# Nanobody edits against a methylated-DNA--[protein]-cysteine S-methyltransferase

The target was the methylated-DNA--[protein]-cysteine S-methyltransferase of Candidatus Bathyarchaeota archaeon RBG_13_60_20.

Target sequence: MKLRFHRFHTAFGEFAVVWDHSEKIKKVYLPGKSVSLKRDFPSAEPAVSPNISSTSEDIIRFLDGRDVRFNLGLVALEECSSFQRRVLLAEYGIPRGYVSTYRRIAEHVGSPGGSRAVGGALSGNPFPIIIPCHRAVRSDGGLGGYQGGLEMKKRLLAMEGVGLTRNKVNMKLVYY

Starting nanobody (VHH), numbered sequentially along the chain: EVQLVESGGGLVQAGGSLRLSCVASGITSNLNNMAWYRQPPGNERDWVATINSDSTFYADSVKGRFTVSRDNAKNTLYLQMNSLEPEDTATYYCWDLLTRIWGQGTLVTVSS

Structure prediction before any mutation:
């Protein structure tokens, strides 16, 4: 299988995407994370296509604070486990300006009591930004984790109008 | 380097108004994604408002009283604060969400 990668600059730093000949994105690397790209995909070669360039520009616009909705046809969701795919689809459904909790997402996907497993599935999200895993928080309003670090999570949420008071998200903004 | 300088703080009576300014300087500041935060005495910095390219957003405690705006020609972000309450007493900071630069802060004291 011929894999390709494309690196591009955003306001948050350098991103990389790994994509296949069908123009499906296999992995999005947040700033500082693409050091592992050659380890993870040793045969991937640098390349870009019009669709990958367009998606990269949508990521750039998203990170400039614009309201961008990504087409999930662009990502290789079928390669995720059934559970992770359900979690990622639920996460994708959280609108800009809202959050959900790991517990509510677990209940929404039919796995009550599975909030730790939801956290694991989101921590392994191959498509951050396209699937906005920064919109999942703890039931107490605490941020939880984020692949790009908690400062990046705070910035993304603040950019979407979800700020913190006393280090907690406004729980009136919870979706599901 | 980008620098942010807040001004316009001071002492005001409850019910009064103040306008804060945040002047940006440096190579990359375009004010497209800016936030106001405030730090009440002895507390964390709390989010107040965000202005991005498309929208403005406000914390529930300030909706309808505070308005964020910008003047790109002057590289200045504003926070118009009306109907001020003693609970609005804090040091107010602007934050560039893209560069992660904070200003030095301006103190607002609202007396009863």
């Amino acid at each position: 299988m011929k894999l390709r990668f494309h690196r591009f600059h955003t306001a948050f730093g350098e991103f990389a995407v790994v994509w296949d000949h069908s123009e499906k994105i296999k992995k999005v690397y947040l700033p500082g994370k693409s050091v592992s790209l050659k380890r993870d995909f040793p045969s991937a070669e640098p390349a870009v296509s019009p669709n990958i360039s367009s998606t990269s520009e949508d990521i750039i616009r998203f990170l400039d604070g614009r309201d961008v909705r990504f087409n999930l046809g662009l990502v290789a969701l079928e390669e995720c486990s059934s559970f992770q795919r359900r979690v990622l689809l639920a996460e994708y459904g959280i609108p800009r300006g809202y959050v959900s909790t790991y517990r509510r997402i677990a209940e929404h996907v039919g796995s009550p009591g599975g909030s730790r497993a939801v956290g694991g599935a989101l921590s392994g999200n191959p498509f951050p930004i396209i699937i906005p895993c920064h919109r999942a928080v703890r039931s107490d309003g605490g941020l939880g984790g984020y692949q790009g670090g908690l400062e990046m999570k705070k910035r993304l949420l603040a950019m979407e109008g979800v700020g913190l008071t006393r280090n907690k998200v406004n729980m009136k903004l919870v979706y599901y | 380097e980008v620098q942010l300088v807040e001004s316009g703080g001071g002492l005001v009576q409850a019910g009064g108004s103040l306008r804060l300014s945040c002047v940006a300087s440096g190579i990359t500041s375009n004010l497209n994604n800016m936030a106001w935060y405030r730090q009440p005495p002895g507390n964390e910095r709390d989010w107040v408002a965000t202005i991005n390219s498309d929208s403005t957003f406000y914390a529930d405690s300030v909706k309808g009283r505070f308005t964020v705006s910008r003047d790109n020609a002057k590289n200045t972000l504003y926070l118009q604060m009306n109907s001020l309450e003693p609970e609005d007493t804090a040091t107010y900071y602007c934050w560039d969400l893209l560069t992660r630069i904070w200003g030095q802060g301006t103190l607002v004291t609202v007396s009863s």

All structures were predicted, and every outcome was computed from them rather than measured.

## Design 1: N52W/R100D

With N52W/R100D, the modelled interface deteriorated sharply against the starting nanobody, which remained the reference (the best design so far). In CDR2, N52 had hydrogen-bonded to the backbone of target M159; W52 instead packed against target F12 and M159. Binder N33 and T50 also lost their hydrogen bonds to the target backbone, perhaps displaced by the large ring. In CDR3, D100 formed a salt bridge with target R155 but placed a negative charge near target E151, the former partner of R100. Either edit could have been responsible.

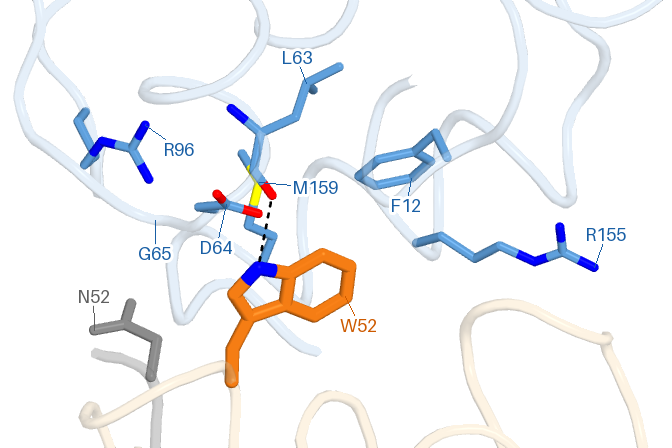
N52W, with the old side chain in gray, the new one in orange and target residues, including F12, G65 and M159, in blue. The close-ups each come from a single predicted structure, whose polar contacts are dashed; the text follows the consensus of the predictions, so the two can differ.

## Design 2: N33P/L98I

N33P/L98I improved the modelled interface and became the reference. In CDR1, P33 gave up the hydrogen bond from N33 to the backbone of target D64 but stayed against target M159, a plausible partner for a nonpolar ring. In CDR3, I98 did what leucine had done, touching target A11 and F12 and hydrogen-bonding through its backbone to target R155. The contacts did not reveal which edit helped.

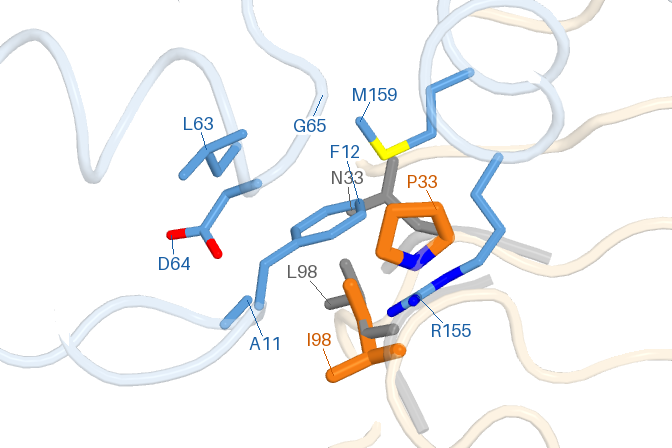
N33P and L98I, with target A11, F12, D64, R155 and M159.

## Design 3: R100Q

R100Q made the nanobody more likely to bind, by the model, and was carried forward. Binder R100 had formed a salt bridge with target E151 while lying against the positively charged target R155. Q100 kept the R155 packing without either charge interaction. Relief of the repulsion apparently outweighed losing that salt bridge and another between binder D54 and target R66.

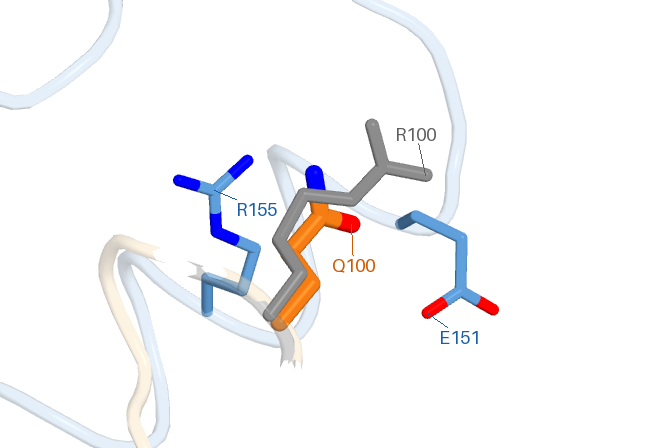
R100Q beside target E151 and R155.

## Design 4: S55G/T99R

After S55G/T99R, the modelled interface deteriorated greatly, and neither edit was kept. S55 in CDR2 had only grazed target R96, and G55 made no stable contact; neither did CDR3 position 99, before or after. Elsewhere, binder N52 lost target G65 and binder F57 lost target E160, although new polar contacts appeared. Glycine may have loosened CDR2, but the edited positions offered no direct explanation.

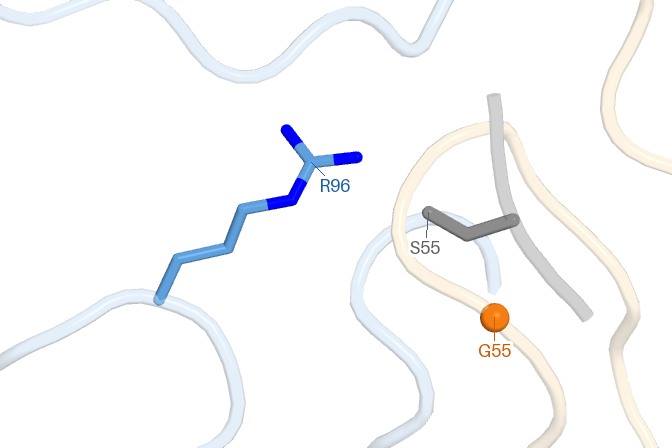
S55G near target R96.

## Design 5: T50G/S55N

T50G/S55N was less likely to bind than the reference, by the model, and was dropped. T50 in CDR2 had rested on target A158 and hydrogen-bonded to its backbone. Glycine, having no side chain, did neither, and N55 lost the faint contact of S55 with target R96. Binder N52 also separated from target G65. Losing the threonine's hold on the helix was a plausible cause, though it was not tested alone.

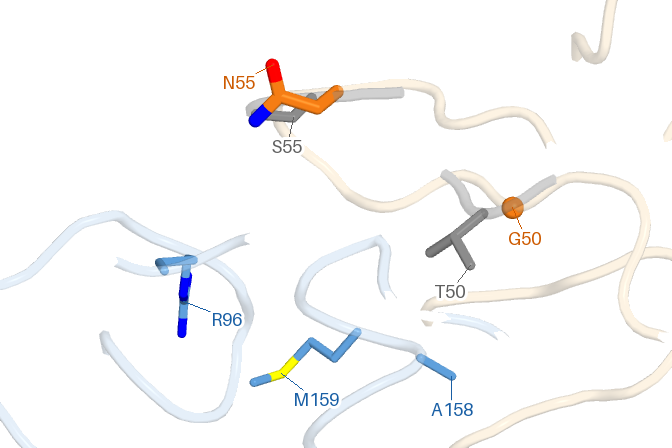
T50G and S55N, with target R96, A158 and M159.

## Design 6: S53D/I98L

S53D/I98L caused the modelled interface to deteriorate, so the reference stood. S53 in CDR2 had brushed target D64 and R66; D53 only brushed R66, forming no salt bridge despite the opposite charges. The restored L98 kept target A11 and its backbone hydrogen bond to target R155, but touched target D64 in place of F12. Together with design 2, this hinted at a preference for isoleucine, although both comparisons included a second edit.

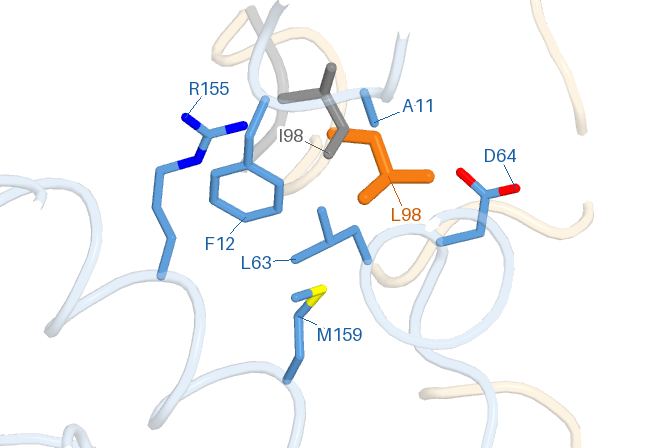
I98L among target A11, F12, D64 and R155.

## Design 7: D54G/L97F

D54G/L97F left the nanobody much less likely to bind, by the model, and was discarded. In CDR3, F97 covered target R155, A158 and M159 as leucine had, but its backbone no longer hydrogen-bonded to R155. G54 lost the aspartate's marginal contacts with target R66 and D67, and binder N52 lost its bond to the target M159 backbone. A bulkier ring on the helix, a more flexible CDR2, or both could have disturbed the fit.

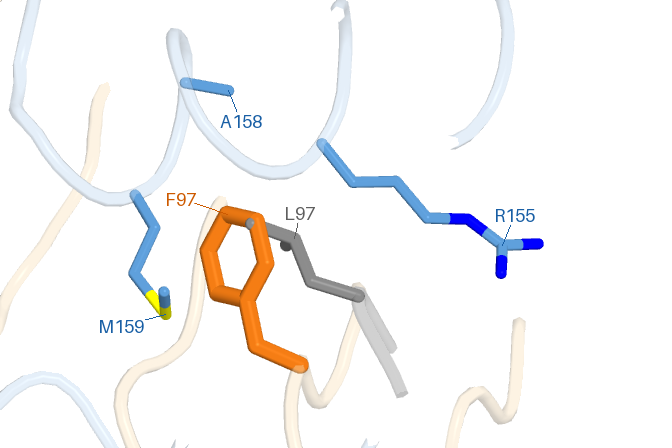
L97F with target R155, A158 and M159.

## Design 8: L97Q

With L97Q, the modelled interface deteriorated severely, and leucine was retained. Binder L97 had lain against target R155, A158 and M159, whereas the variant could not be placed reliably on the target. Its contacts were therefore unknown, but a polar amide probably suited this largely nonpolar patch poorly.

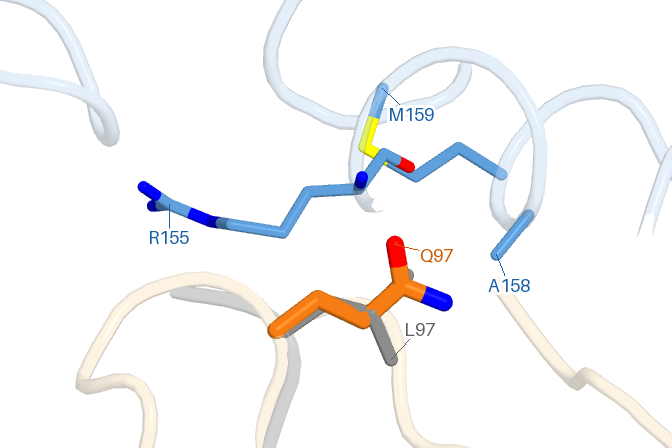
L97Q laid onto the reference pose, with target R155, A158 and M159.

## Design 9: F57D

F57D was far less likely to bind, by the model, and was not adopted. The F57 ring in CDR2 had covered target E160 and G161, where the helix gives way to a loop. The variant had no dependable binding geometry. Aspartate removed the broad packing surface and would have brought a negative charge near target E160; both probably mattered.

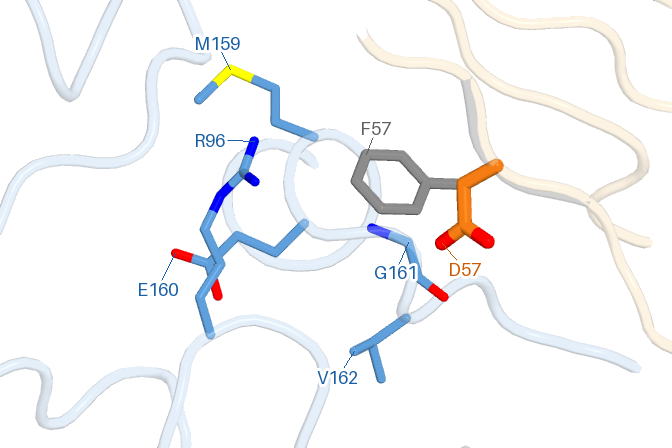
F57D overlaid on the reference pose near target R96, E160 and G161.

## Design 10: P33E/I98L

P33E/I98L made the modelled interface deteriorate steeply, leaving the reference unchanged. Binder P33 had touched target M159, and binder I98 target A11 and F12, but the new complex was too uncertain to read. Since I98L had accompanied a smaller decline in design 6, suspicion fell on placing a charged glutamate beside the methionine, though this pair could not establish that.

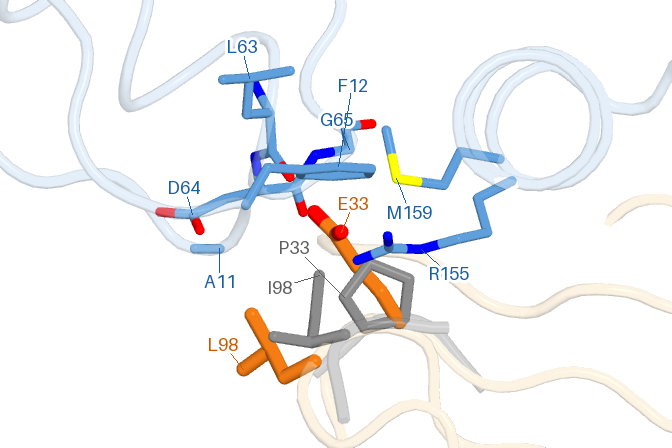
P33E and I98L superimposed on the reference pose, with target A11, F12, D64 and M159.

## Design 11: F57W/L97F

Carrying F57W/L97F, the nanobody was less likely to bind, by the model, and the pair was set aside. W57 kept target E160 and G161 and also reached target R96. F97 preserved the leucine's contacts, this time including the backbone hydrogen bond to target R155. Other contacts appeared too, but binder N52 lost its packing on target G65 and its bond to target M159, and binder I98 left target F12. The larger rings may have fitted at their neighbours' expense.

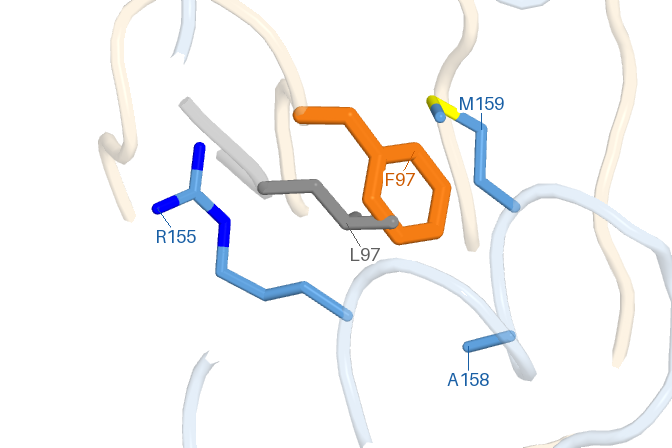
L97F against target R155, A158 and M159.

## Design 12: Q100M

Q100M left the modelled interface essentially unchanged, and the reference kept glutamine. M100 still lay along target R155 and added packing on target E151, while binder I98 lost target F12. Position 100 seemed to accept an uncharged side chain of this length, whether polar or not.

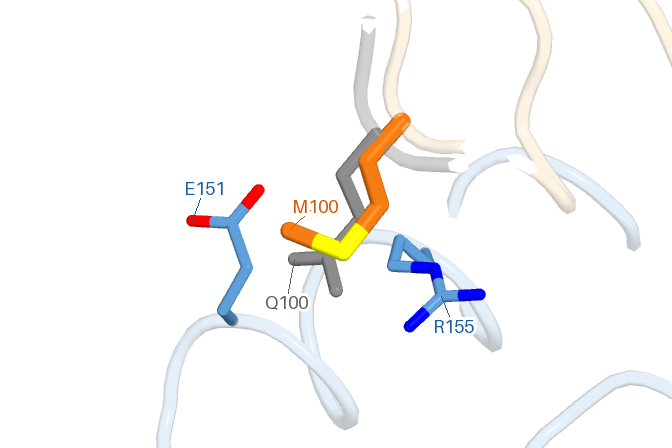
Q100M beside target E151 and R155.

## Design 13: F57I/L97Y

For F57I/L97Y, binding was much less likely, by the model, and neither edit went forward. Binder F57 had covered target E160 and G161, and binder L97 the helix around target A158; no trustworthy arrangement emerged for their replacements. Isoleucine removed a flat ring from one patch, while tyrosine added bulk and a hydroxyl at the other. Either might have spoiled the fit.

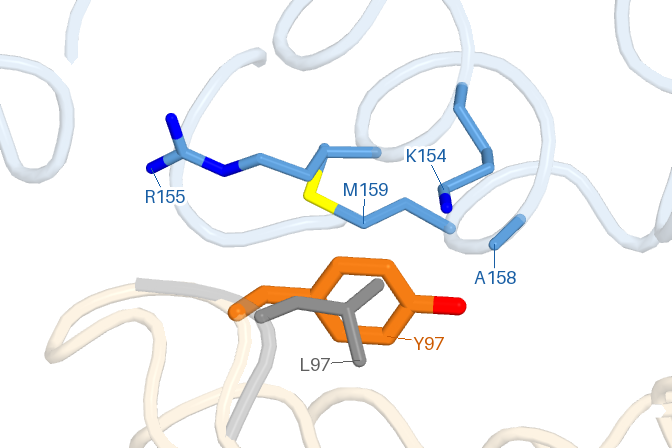
L97Y placed on the reference pose, with target K154, R155, A158 and M159.

## Design 14: P33F

With P33F, the modelled interface deteriorated, so proline stayed. F33 lay against target D64 rather than M159. Binder S53 gained a hydrogen bond to the target D64 backbone and binder D54 a salt bridge with target R66, but binder N52 lost both its packing and its hydrogen bond at target G65. Nonpolar character alone seemed insufficient at position 33; compactness probably mattered too.

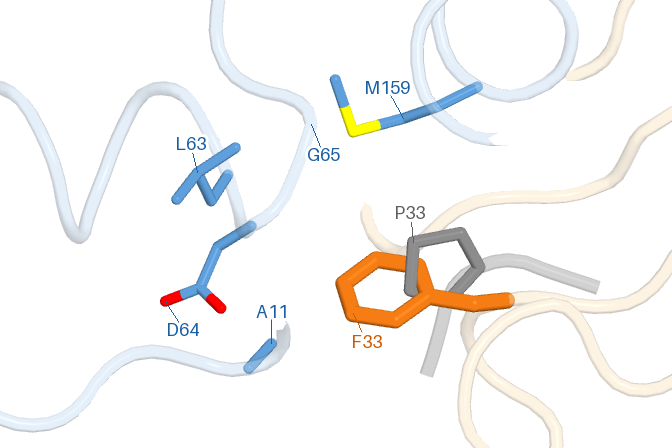
P33F among target L63, D64, G65 and M159.

## Design 15: S53I/L97I

With S53I/L97I, the modelled interface improved, and both edits entered the reference. Where S53 had only skimmed target D64 and R66, I53 packed against R66, possibly using the nonpolar stretch of the arginine. I97 retained the leucine's packing on target R155, A158 and M159 and its backbone hydrogen bond to R155. The visible gain was at position 53, but the two contributions were not separated.

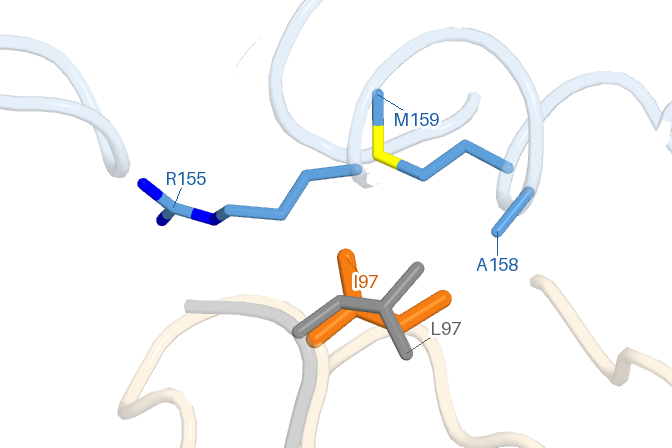
L97I with target R155, A158 and M159.

## Design 16: S55T/F57I

S55T/F57I was less likely to bind than the new reference, by the model, and was dropped. I57 touched target G161 but no longer target E160, and T55 lacked the serine's light contact with target R96. Binder N52 also lost its hydrogen bond to the target G65 backbone. The result was consistent with a flat ring spanning the end of the helix better than a branched side chain.

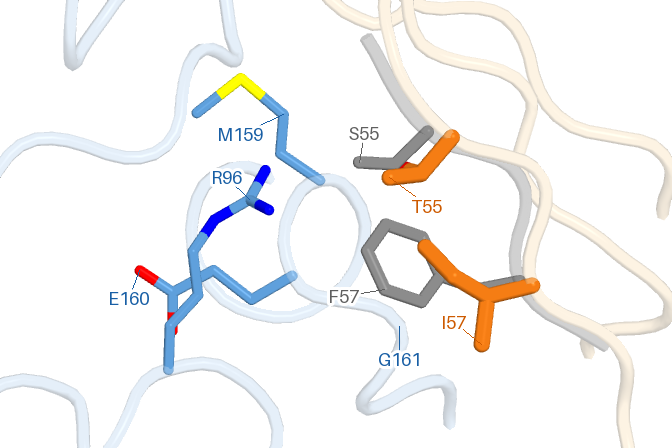
S55T and F57I near target R96, E160 and G161.

## Design 17: I53S/S55G

Following I53S/S55G, the modelled interface deteriorated, and the reference held. S53 traded the isoleucine's packing on target R66 for glancing contacts with target G65 and R96, while G55 had no lasting partner. Binder N52 again came away from target G65. This supported a role for I53, with the caveat that S55G had also been part of the decline in design 4.

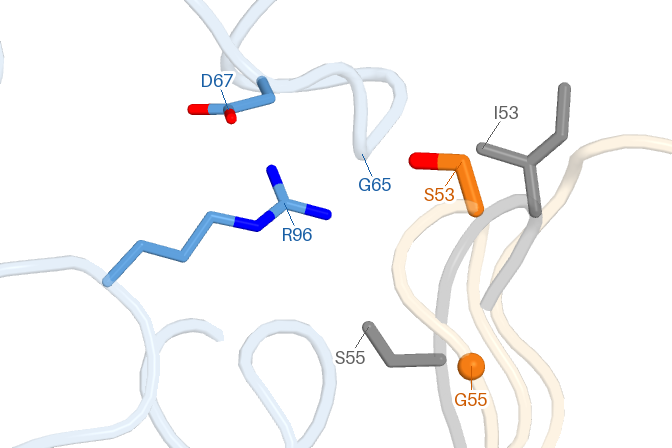
I53S and S55G, with the earlier binder laid onto the new pose beside target G65, D67 and R96.

## The resulting nanobody

Design 15 was the best overall, carrying N33P/S53I/L97I/L98I/R100Q. By the model, it was far more likely to bind than the starting nanobody, and its interface was predicted with confidence.

Final sequence: EVQLVESGGGLVQAGGSLRLSCVASGITSNLNPMAWYRQPPGNERDWVATINIDSTFYADSVKGRFTVSRDNAKNTLYLQMNSLEPEDTATYYCWDIITQIWGQGTLVTVSS

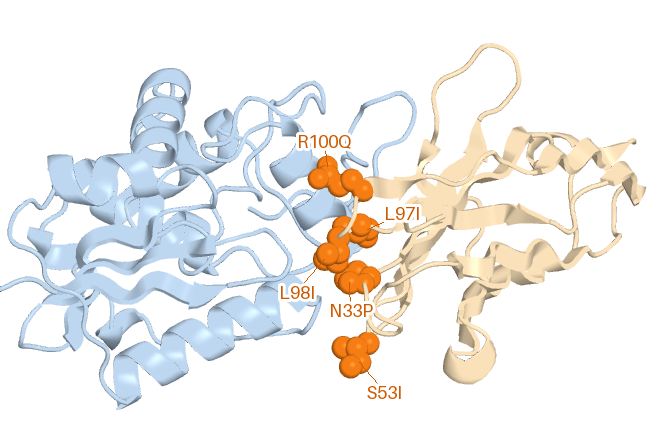
The whole final complex, with the target in pale blue, the binder in pale orange and the side chains that differ from the start as orange spheres.

## What the predictions favored

On the target helix bearing R155, A158 and M159, the predictions favored nonpolar side chains of moderate size. Binder position 97 suited leucine or isoleucine; glutamine was strongly disfavored, and every design with an aromatic ring there declined, though always alongside another edit. Compact proline was preferred at binder position 33, against target M159, and, less certainly, isoleucine at 98, against target A11 and F12. At binder position 100, near the oppositely charged target E151 and R155, neutral glutamine or methionine did best.

In CDR2, the favored arrangement used the small polar T50 and N52 to hydrogen-bond to the target backbone at A158, M159 and G65. Binder F57 covered target E160 and G161, and binder I53 probably helped by packing on target R66. Binder W95 lay against target R155, while framework residues E44, D46, W47 and D60 held the target loop from G161 to N170. These five were never edited, so their preferences remained unknown.

The predictions argued against aspartate at binder position 57 and phenylalanine at 33. On the weaker evidence of paired edits, they also discouraged glutamate at 33, tryptophan at 52 and new glycines in CDR2. Extra salt bridges were no guarantee of improvement: the favored designs combined well-sized packing groups with intact hydrogen bonds from CDR2 to the target backbone.